# Nanobody mutations against the Rho-binding antiterminator

The target was the Rho-binding antiterminator from Gammaproteobacteria.

Target sequence: MKAYKPIPCMLHEQYEFAALKMRYIELVWLDEGGTERSIKVKPIDLFAKQGAEYLKGKTPAGEICLLRLDQIKSPVWAESGEPLLGSRD

Starting nanobody, numbered sequentially rather than by an antibody scheme: QVQLQESGGGLVQAGGSLRLSCAASGRALSDYIIGWFRQAPGKEREFVTAITWSGRRTNYADSVKGRFTISRDNAKNTAYLQMNSLKPEDTAVYYCAGAEEGPLSAEESYAYWGQGTQVTVSS

Predicted starting complex, target first:
């Protein structure tokens, strides 16, 4: 769980695009207990820290969340339900 | 805050069908995961089904798989529960609930609840 695994470049570009266009994504995230959580988030920044890359996003309720990119599962565009490019296996 | 209102409950014979609606006001339904829960007299409230914001992902309790279908129409600010092949065991008050995130089947994820609508299935 702790070693960072880089995500595909195309998927990274999709998150950057979502942040640029202020678009919501719907995703599944594993918490520290191994529980899958469904989250809707608008990316606002991407950054690297200590060898890992993160998505900073805002929920519709206005809460800020910080997600390590390799822990994000099944990202789709919230409006259409279409998968982000590069997110498939 | 979102307000949720269920409708469509009633009395139906076993084997019949019923469609429940959950209308949202105050906030857009598209901001929420929508779940349906039910509570029979003397029993704890139990998870029935849920659907994510886009409708891409759904979850169904084993007891209703193949018989119930959840859907949502975000443009109409409404979610639906189509209940087919109803059994007397489905008799309960049905609640629509909204969550901003979390595990789909966990009652604790849902912060917003309707008042409930009674479904009674007679033999």
């Amino acid at each position: 769980m702790k070693a960072y695994k880089p995500i595909p470049c195309m998927l990274h570009e999709q998150y950057e695009f979502a942040a640029l266009k202020m678009r919501y994504i719907e995703l599944v995230w594993l918490d520290e207990g191994g529980t899958e959580r469904s989250i809707k988030v608008k990316p606002i920044d991407l950054f690297a820290k200590q060898g890992a890359e993160y998505l900073k996003g805002k929920t519709p309720a206005g809460e800020i969340c910080l997600l390590r990119l390799d822990q994000i599962k099944s990202p789709v565009w919230a409006e259409s339900g279409e998968p982000l490019l590069g997110s498939r296996d | 805050q979102v307000q949720l209102q269920e409708s469509g409950g009633g009395l139906v014979q076993a084997g019949g069908s019923l469609r429940l609606s959950c209308a949202a006001s105050g906030r857009a339904l598209s901001d929420y995961i929508i779940g349906w829960f039910r509570q029979a007299p003397g029993k704890e409230r139990e998870f029935v089904t849920a659907i994510t914001w886009s409708g891409r992902r759904t979850n169904y309790a084993d007891s209703v798989k193949g018989r119930f279908t959840i859907s949502r129409d975000n443009a109409k600010n409404t979610a639906y529960l189509q209940m087919n092949s109803l059994k007397p065991e489905d008799t309960a008050v049905y609640y629509c609930a909204g969550a901003e995130e979390g595990p789909l089947s966990a009652e604790e994820s849902y912060a917003y609840w309707g008042q409930g609508t009674q479904v009674t299935v007679s033999s």

All structures and outcomes here are computer predictions, and none was confirmed by experiment.

## 1. S54A+R56F+L104F

In the nanobody's CDR2, Ser54 hydrogen-bonded to the target's Glu26 through both side chain and backbone, while Arg56 rested against target Val76 and Pro83 and bonded to the backbone of Gly81. Leu104, in CDR3, only grazed target Ser38.

The calculation strongly disfavored this variant, which could not be placed reliably on the target. Alanine and phenylalanine cannot make the side-chain hydrogen bonds of serine and arginine, a plausible cost, although no single mutation could be blamed.

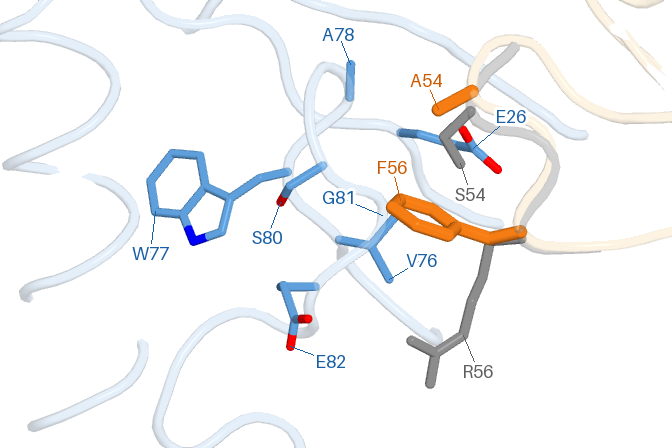
R56F and S54A laid onto the earlier design's pose near target Glu26, Val76 and Gly81, with old side chains gray, new ones orange and target residues blue. In every panel, a dashed line is a polar contact in that particular model; the discussion ignores those that don't recur across predictions.

## 2. R27V

Arg27, in CDR1, had no lasting contact with the target in the starting design. Replacing it with valine was predicted to be harmful.

Valine made no steady contact either. The nanobody's Glu101 came close to the similarly charged target Glu63, but the contacts offered no clear explanation.

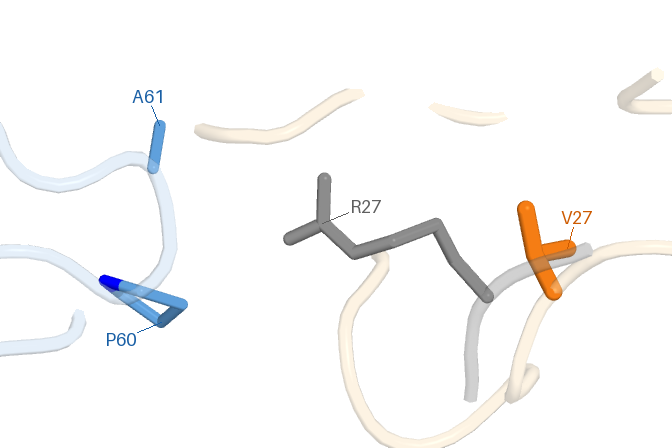
R27V beside target Pro60 and Ala61.

## 3. G102I

Gly102, in CDR3, formed a backbone-to-backbone hydrogen bond with Ser38, on a strand of the target. Isoleucine here was predicted to be severely damaging.

No dependable pose emerged. Glycine can approach a strand closely and adopt backbone angles that other residues resist, so a bulky, branched side chain probably obstructed the pairing.

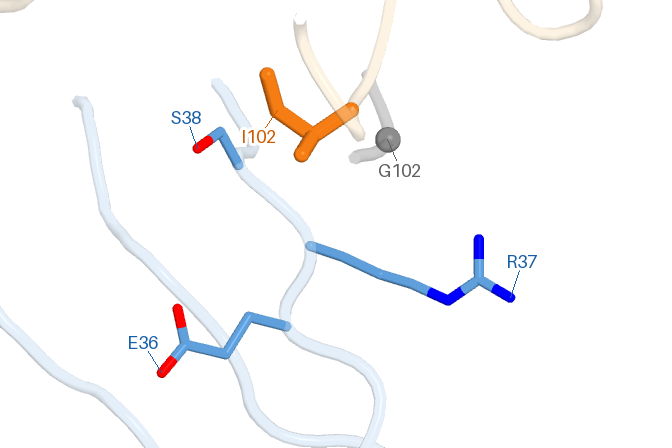
G102I next to target Glu36, Arg37 and Ser38.

## 4. S30D+I33F+S54T

In CDR1, the backbone of Ser30 bonded to target Lys40, and Ile33 brushed target Ser38. Ser54 held its hydrogen bonds to target Glu26.

Together, the mutations were predicted to be very harmful, leaving the binding pose uncertain. Threonine retains a hydroxyl and aspartate might seem to suit a nearby lysine, but added bulk at 33 or 54 may have crowded the site. Their effects could not be separated.

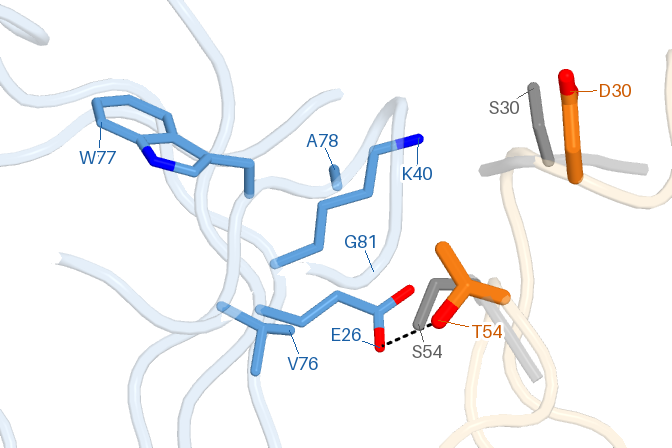
S54T and S30D with target Glu26 and Lys40.

## 5. R56W+R57S+L104I

Arg56 lay against target Val76 and Pro83 and bonded to Gly81. Its CDR2 neighbor Arg57 leaned on target Val28, while Leu104 was only marginally involved.

This combination was heavily disfavored by the calculation and yielded no convincing complex. Arginine offers a long stem for packing and a charged tip for hydrogen bonding, and losing both arginines may have loosened CDR2.

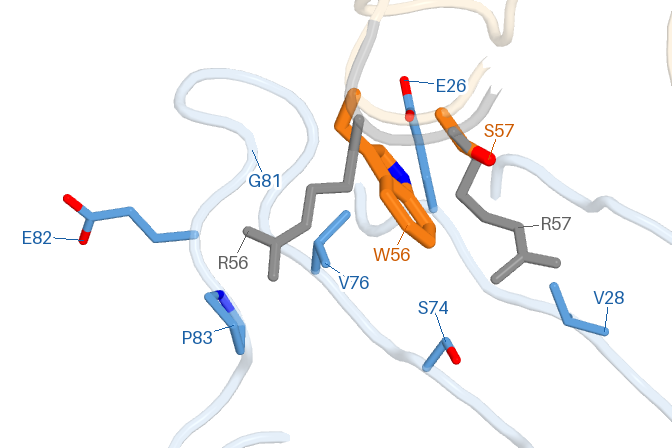
R56W and R57S near target Val28, Val76, Gly81 and Pro83.

## 6. A28P+E100D

The nanobody's Ala28, in CDR1, had no regular partner on the target, and Glu100, in CDR3, just reached target Ala61. The pair of mutations was predicted to be helpful, and the variant became the best design so far.

Pro28 and Asp100 touched the target no more than their predecessors had. Proline may have stiffened CDR1, but the contacts did not explain the gain. Glu101 again approached target Glu63, so that proximity alone was unlikely to account for the R27V result.

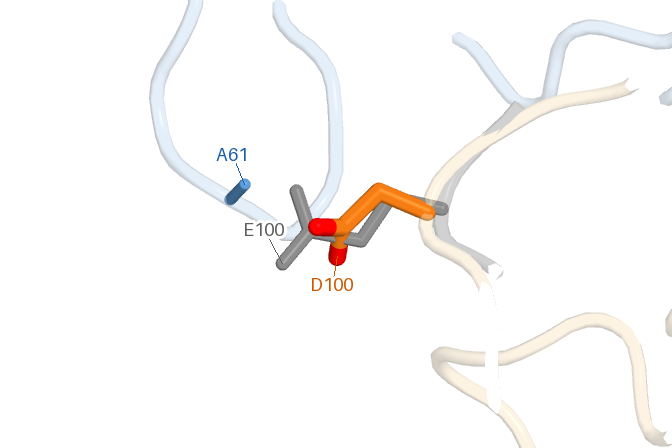
E100D beside target Ala61.

## 7. W53F

Trp53, in CDR2, sat at the center of the interface against target Glu26, Ser38, Ile39 and Lys40. The calculation strongly favored phenylalanine, and W53F was carried forward.

Phe53 kept all of that packing and added a backbone hydrogen bond to Glu26. Elsewhere, the nanobody's Asp31 gained a salt bridge with target Lys40, and Glu101 settled against target Ile39, away from Glu63. The smaller ring probably covered the same patch while letting the surrounding loops seat better.

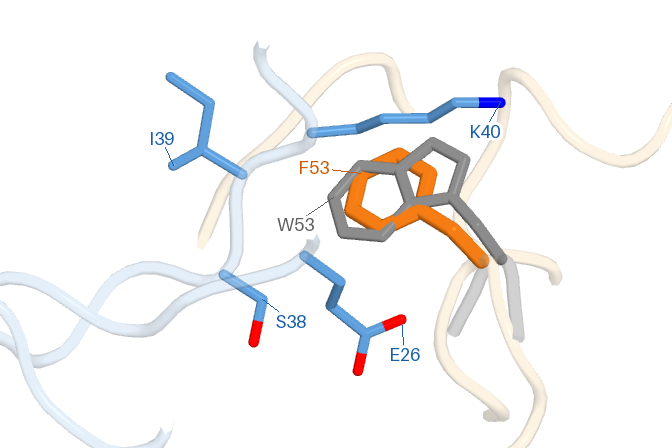
W53F against target Glu26, Ser38, Ile39 and Lys40.

## 8. D31N+F53L

Asp31, in CDR1, paired with target Lys40 and touched Pro60, while Phe53 covered the central patch. Changing both was predicted to be highly damaging.

The model found no trustworthy pose. Asparagine lacks the charge for a salt bridge, and leucine lacks a broad, flat ring. Either loss could have contributed.

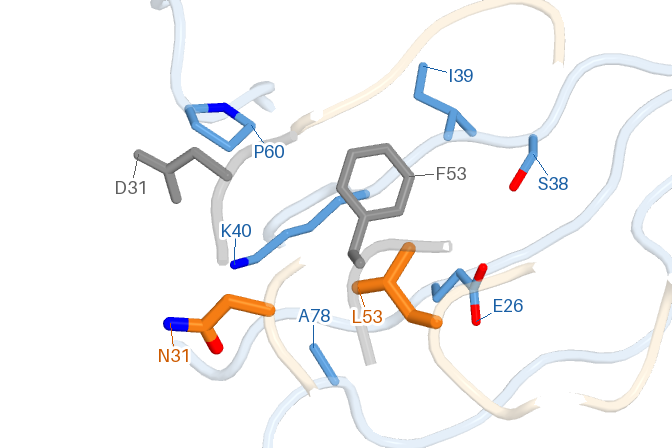
F53L and D31N near target Glu26, Ser38, Ile39, Lys40 and Pro60.

## 9. S54G

Besides bonding to target Glu26, Ser54 now nestled against target Ala78. Removing its side chain was disfavored by the calculation.

Gly54 retained the backbone bond but lost the hydroxyl bond and the Ala78 contact. The nanobody's Thr52 and Phe53 also lost their hydrogen bonds to Glu26, and Arg56 traded packing on target Pro83 for Gly81. Serine therefore seemed to organize the whole CDR2 turn around the acidic side chain.

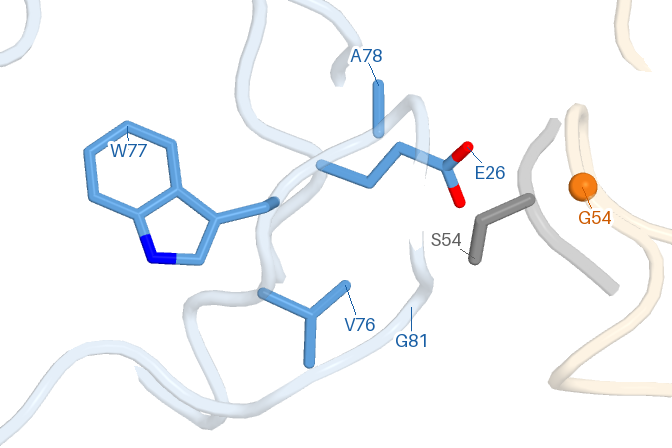
S54G near target Glu26 and Ala78.

## 10. S30Y

The nanobody's Ser30 reached target Lys40 through a backbone hydrogen bond. Tyrosine in its place was predicted to be very harmful.

The backbone bond survived, but Phe53 lost its packing on target Ser38, which the nanobody's Ile33 took up. The large ring may have nudged the nanobody out of its best fit, although so modest a rearrangement hardly explained the size of the loss.

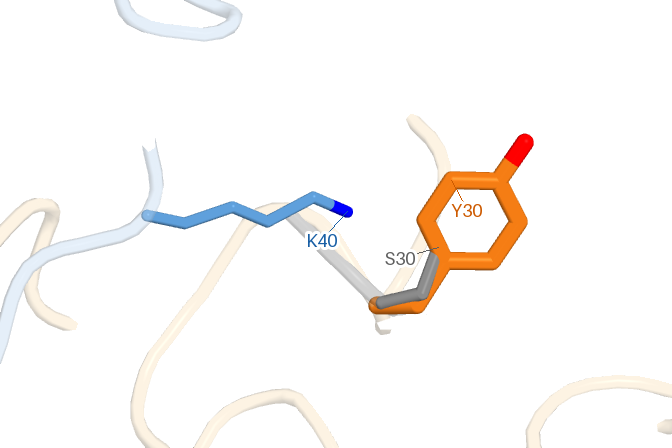
S30Y beside target Lys40.

## 11. S30Y+F53D

This variant altered both Ser30, whose backbone held target Lys40, and Phe53, which spanned target Glu26 and the strand from Ser38 to Lys40. The calculation strongly disfavored it.

With tyrosine alone a pose had survived, but now none was credible. Aspartate probably added trouble by removing the aromatic surface and placing a negative charge near Glu26.

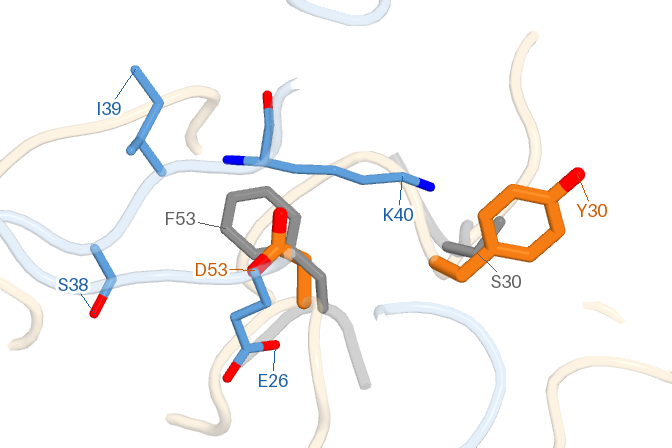
F53D and S30Y laid onto the earlier design's pose, with target Glu26, Ser38, Ile39 and Lys40.

## 12. R27M

In the best design so far, the nanobody's Arg27 had acquired a hydrogen bond to the backbone of target Pro60. A switch to methionine was predicted to be damaging.

Met27 made no persistent contact. It has much of arginine's length but cannot donate a side-chain hydrogen bond. Since valine had also fared worse before that bond appeared, arginine's charge or its influence on the loop may have mattered too.

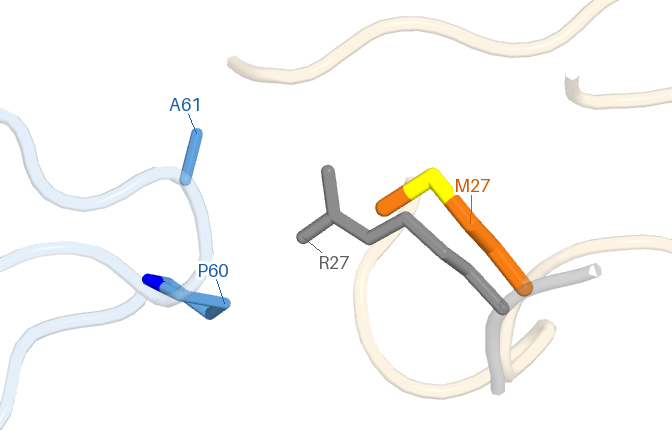
R27M near target Pro60 and Ala61.

## 13. R27V+D31I+G102R

Arg27 bonded to target Pro60, Asp31 formed the salt bridge with target Lys40, and Gly102 paired with the backbone of target Ser38. Replacing all three was predicted to be extremely harmful.

The nanobody no longer had a well-defined position. The variant stripped polar side chains from CDR1 and added bulk at 102, where isoleucine had already been costly, so several causes were plausible.

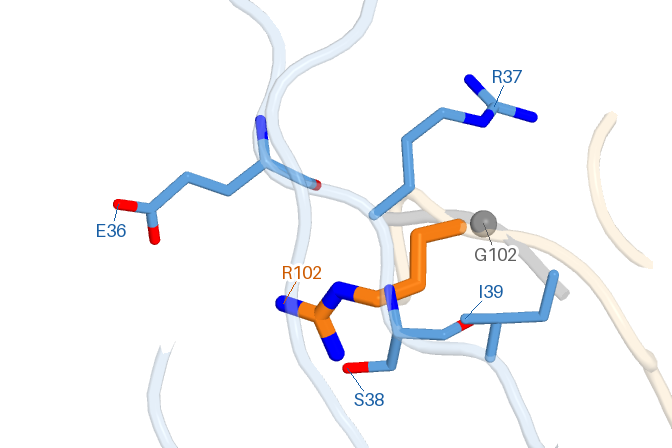
G102R laid onto the earlier design's pose, beside target Glu36, Arg37, Ser38 and Ile39.

## 14. E101S+P103V+S105G

All three mutations fell in CDR3. Glu101, whose initial salt bridge with target Arg37 had gone, lay against target Ile39. Pro103 rested on target Thr35, and Ser105 had no consistent contact.

The set was predicted to be advantageous and became the best design so far. Ser101 kept the Ile39 contact, Val103 only skimmed target Thr35, Glu36 and Arg37, and Gly105 stayed uninvolved. Shedding a negative charge near target Glu63 or relaxing the loop might have helped, but no new contact accounted for the improvement.

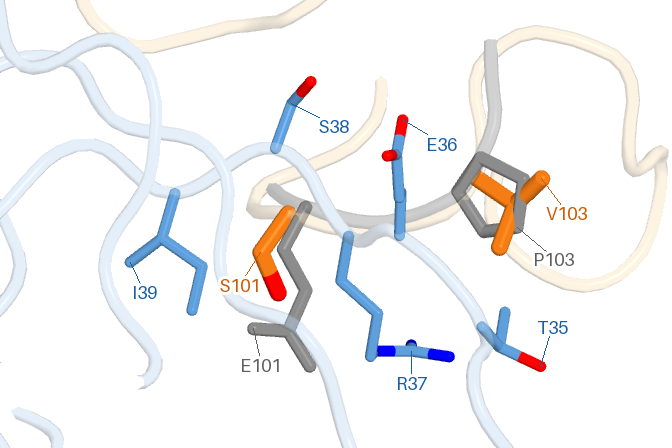
E101S and P103V along the target strand from Thr35 to Ile39.

## 15. R27V+T52H+S101M

Arg27 bonded to target Pro60, Thr52 in CDR2 bonded to target Glu26, and Ser101 touched target Ile39. This variant was sharply disfavored by the calculation.

Val27 lost its contact, His52 bonded to and packed against target Ser38 instead of Glu26, and Met101 reached to target Thr59 and Glu63. The nanobody's Phe53 lost its bond to Glu26, Ser54 and Arg56 left target Ala78 and Val76 respectively, and Asp100 approached the like charge of Glu63. The new contacts apparently could not make up for a disturbed CDR2, though the blame could not be divided.

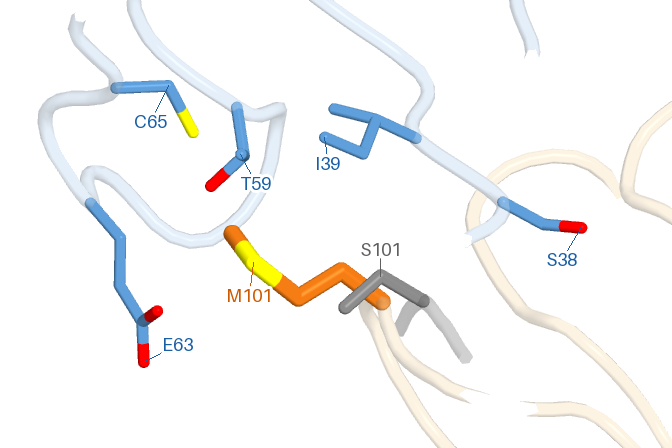
S101M with target Ile39, Thr59 and Glu63.

## 16. R56Y+S101R+G102H

Arg56 engaged target Val76, Gly81 and Pro83, while Ser101 and Gly102 sat against target Ile39 and Ser38. The three mutations together were predicted to be severely damaging.

No reliable pose remained. Histidine probably crowded the strand pairing, as suspected for the other replacements of Gly102. Aromatic residues at 56 had now fared badly each time, but always alongside other mutations.

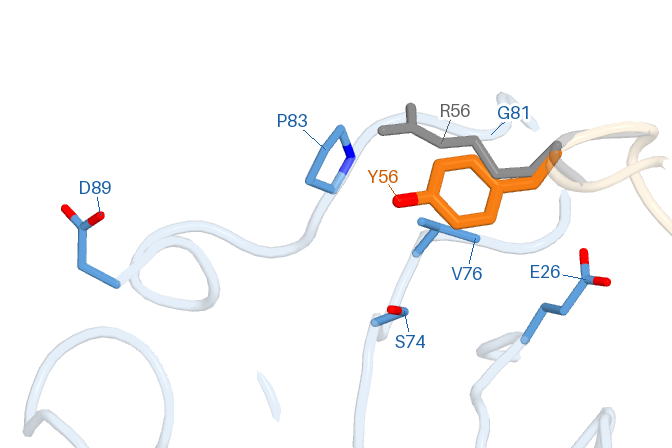
R56Y near target Val76, Gly81 and Pro83.

## 17. D31Q

The nanobody's Asp31 touched target Pro60 and formed a salt bridge with Lys40. Glutamine was predicted to be harmful.

Gln31 preserved the Pro60 contact but lost the salt bridge, and Phe53 lost its backbone bond to target Glu26. This single mutation suggested that the negative charge mattered, consistent with the poor results of the variants containing asparagine or isoleucine here.

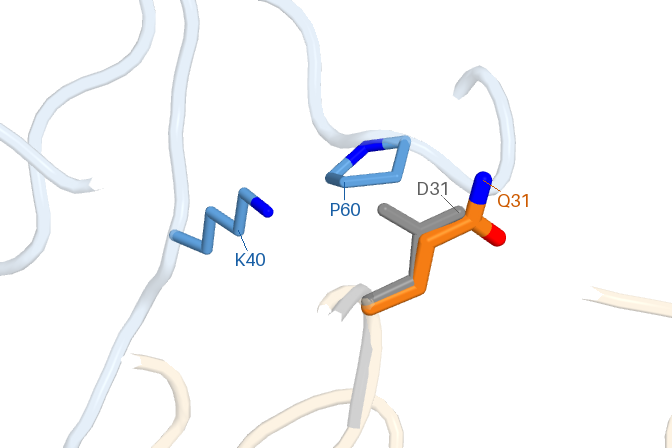
D31Q with target Lys40 and Pro60.

## The resulting design and the target's preferences

The best design overall was variant 14, carrying A28P+W53F+E100D+E101S+P103V+S105G. The calculation strongly favored it over the starting nanobody and modelled its interface with confidence.

Final sequence: QVQLQESGGGLVQAGGSLRLSCAASGRPLSDYIIGWFRQAPGKEREFVTAITFSGRRTNYADSVKGRFTISRDNAKNTAYLQMNSLKPEDTAVYYCAGADSGVLGAEESYAYWGQGTQVTVSS

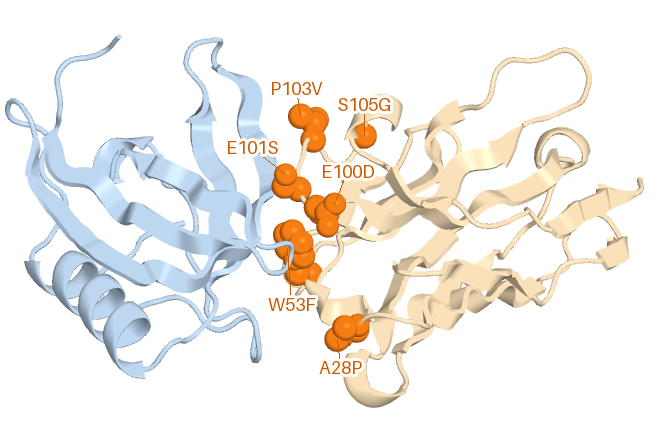
The final complex, with the target pale blue, the nanobody pale orange and the side chains that differ from the start as orange spheres.

The predictions favored an interface centered on CDR2. Phenylalanine at 53 suited the patch formed by target Glu26, Ser38, Ile39 and Lys40 much better than tryptophan did, while the small hydroxyl-bearing Thr52 and Ser54 held Glu26. Arg56 lay along target Val76, Gly81 and Pro83, and Arg57 packed against target Val28 and bonded to Ser38, although neither arginine was tested alone.

In CDR1, the calculation preferred arginine at 27 near target Pro60, serine over tyrosine at 30, and negatively charged aspartate at 31 facing target Lys40. In CDR3, it favored glycine at 102 for backbone pairing with target Ser38, and the best design had a small, neutral serine at 101 against Ile39.

The predictions argued against adding bulk at nanobody positions 30 and 102, removing the charge at 27 or 31, or disturbing the hydrogen bonds around target Glu26. They favored a binder with a compact aromatic ring at the center, small residues where the backbones come close, and well-placed charges at the edges.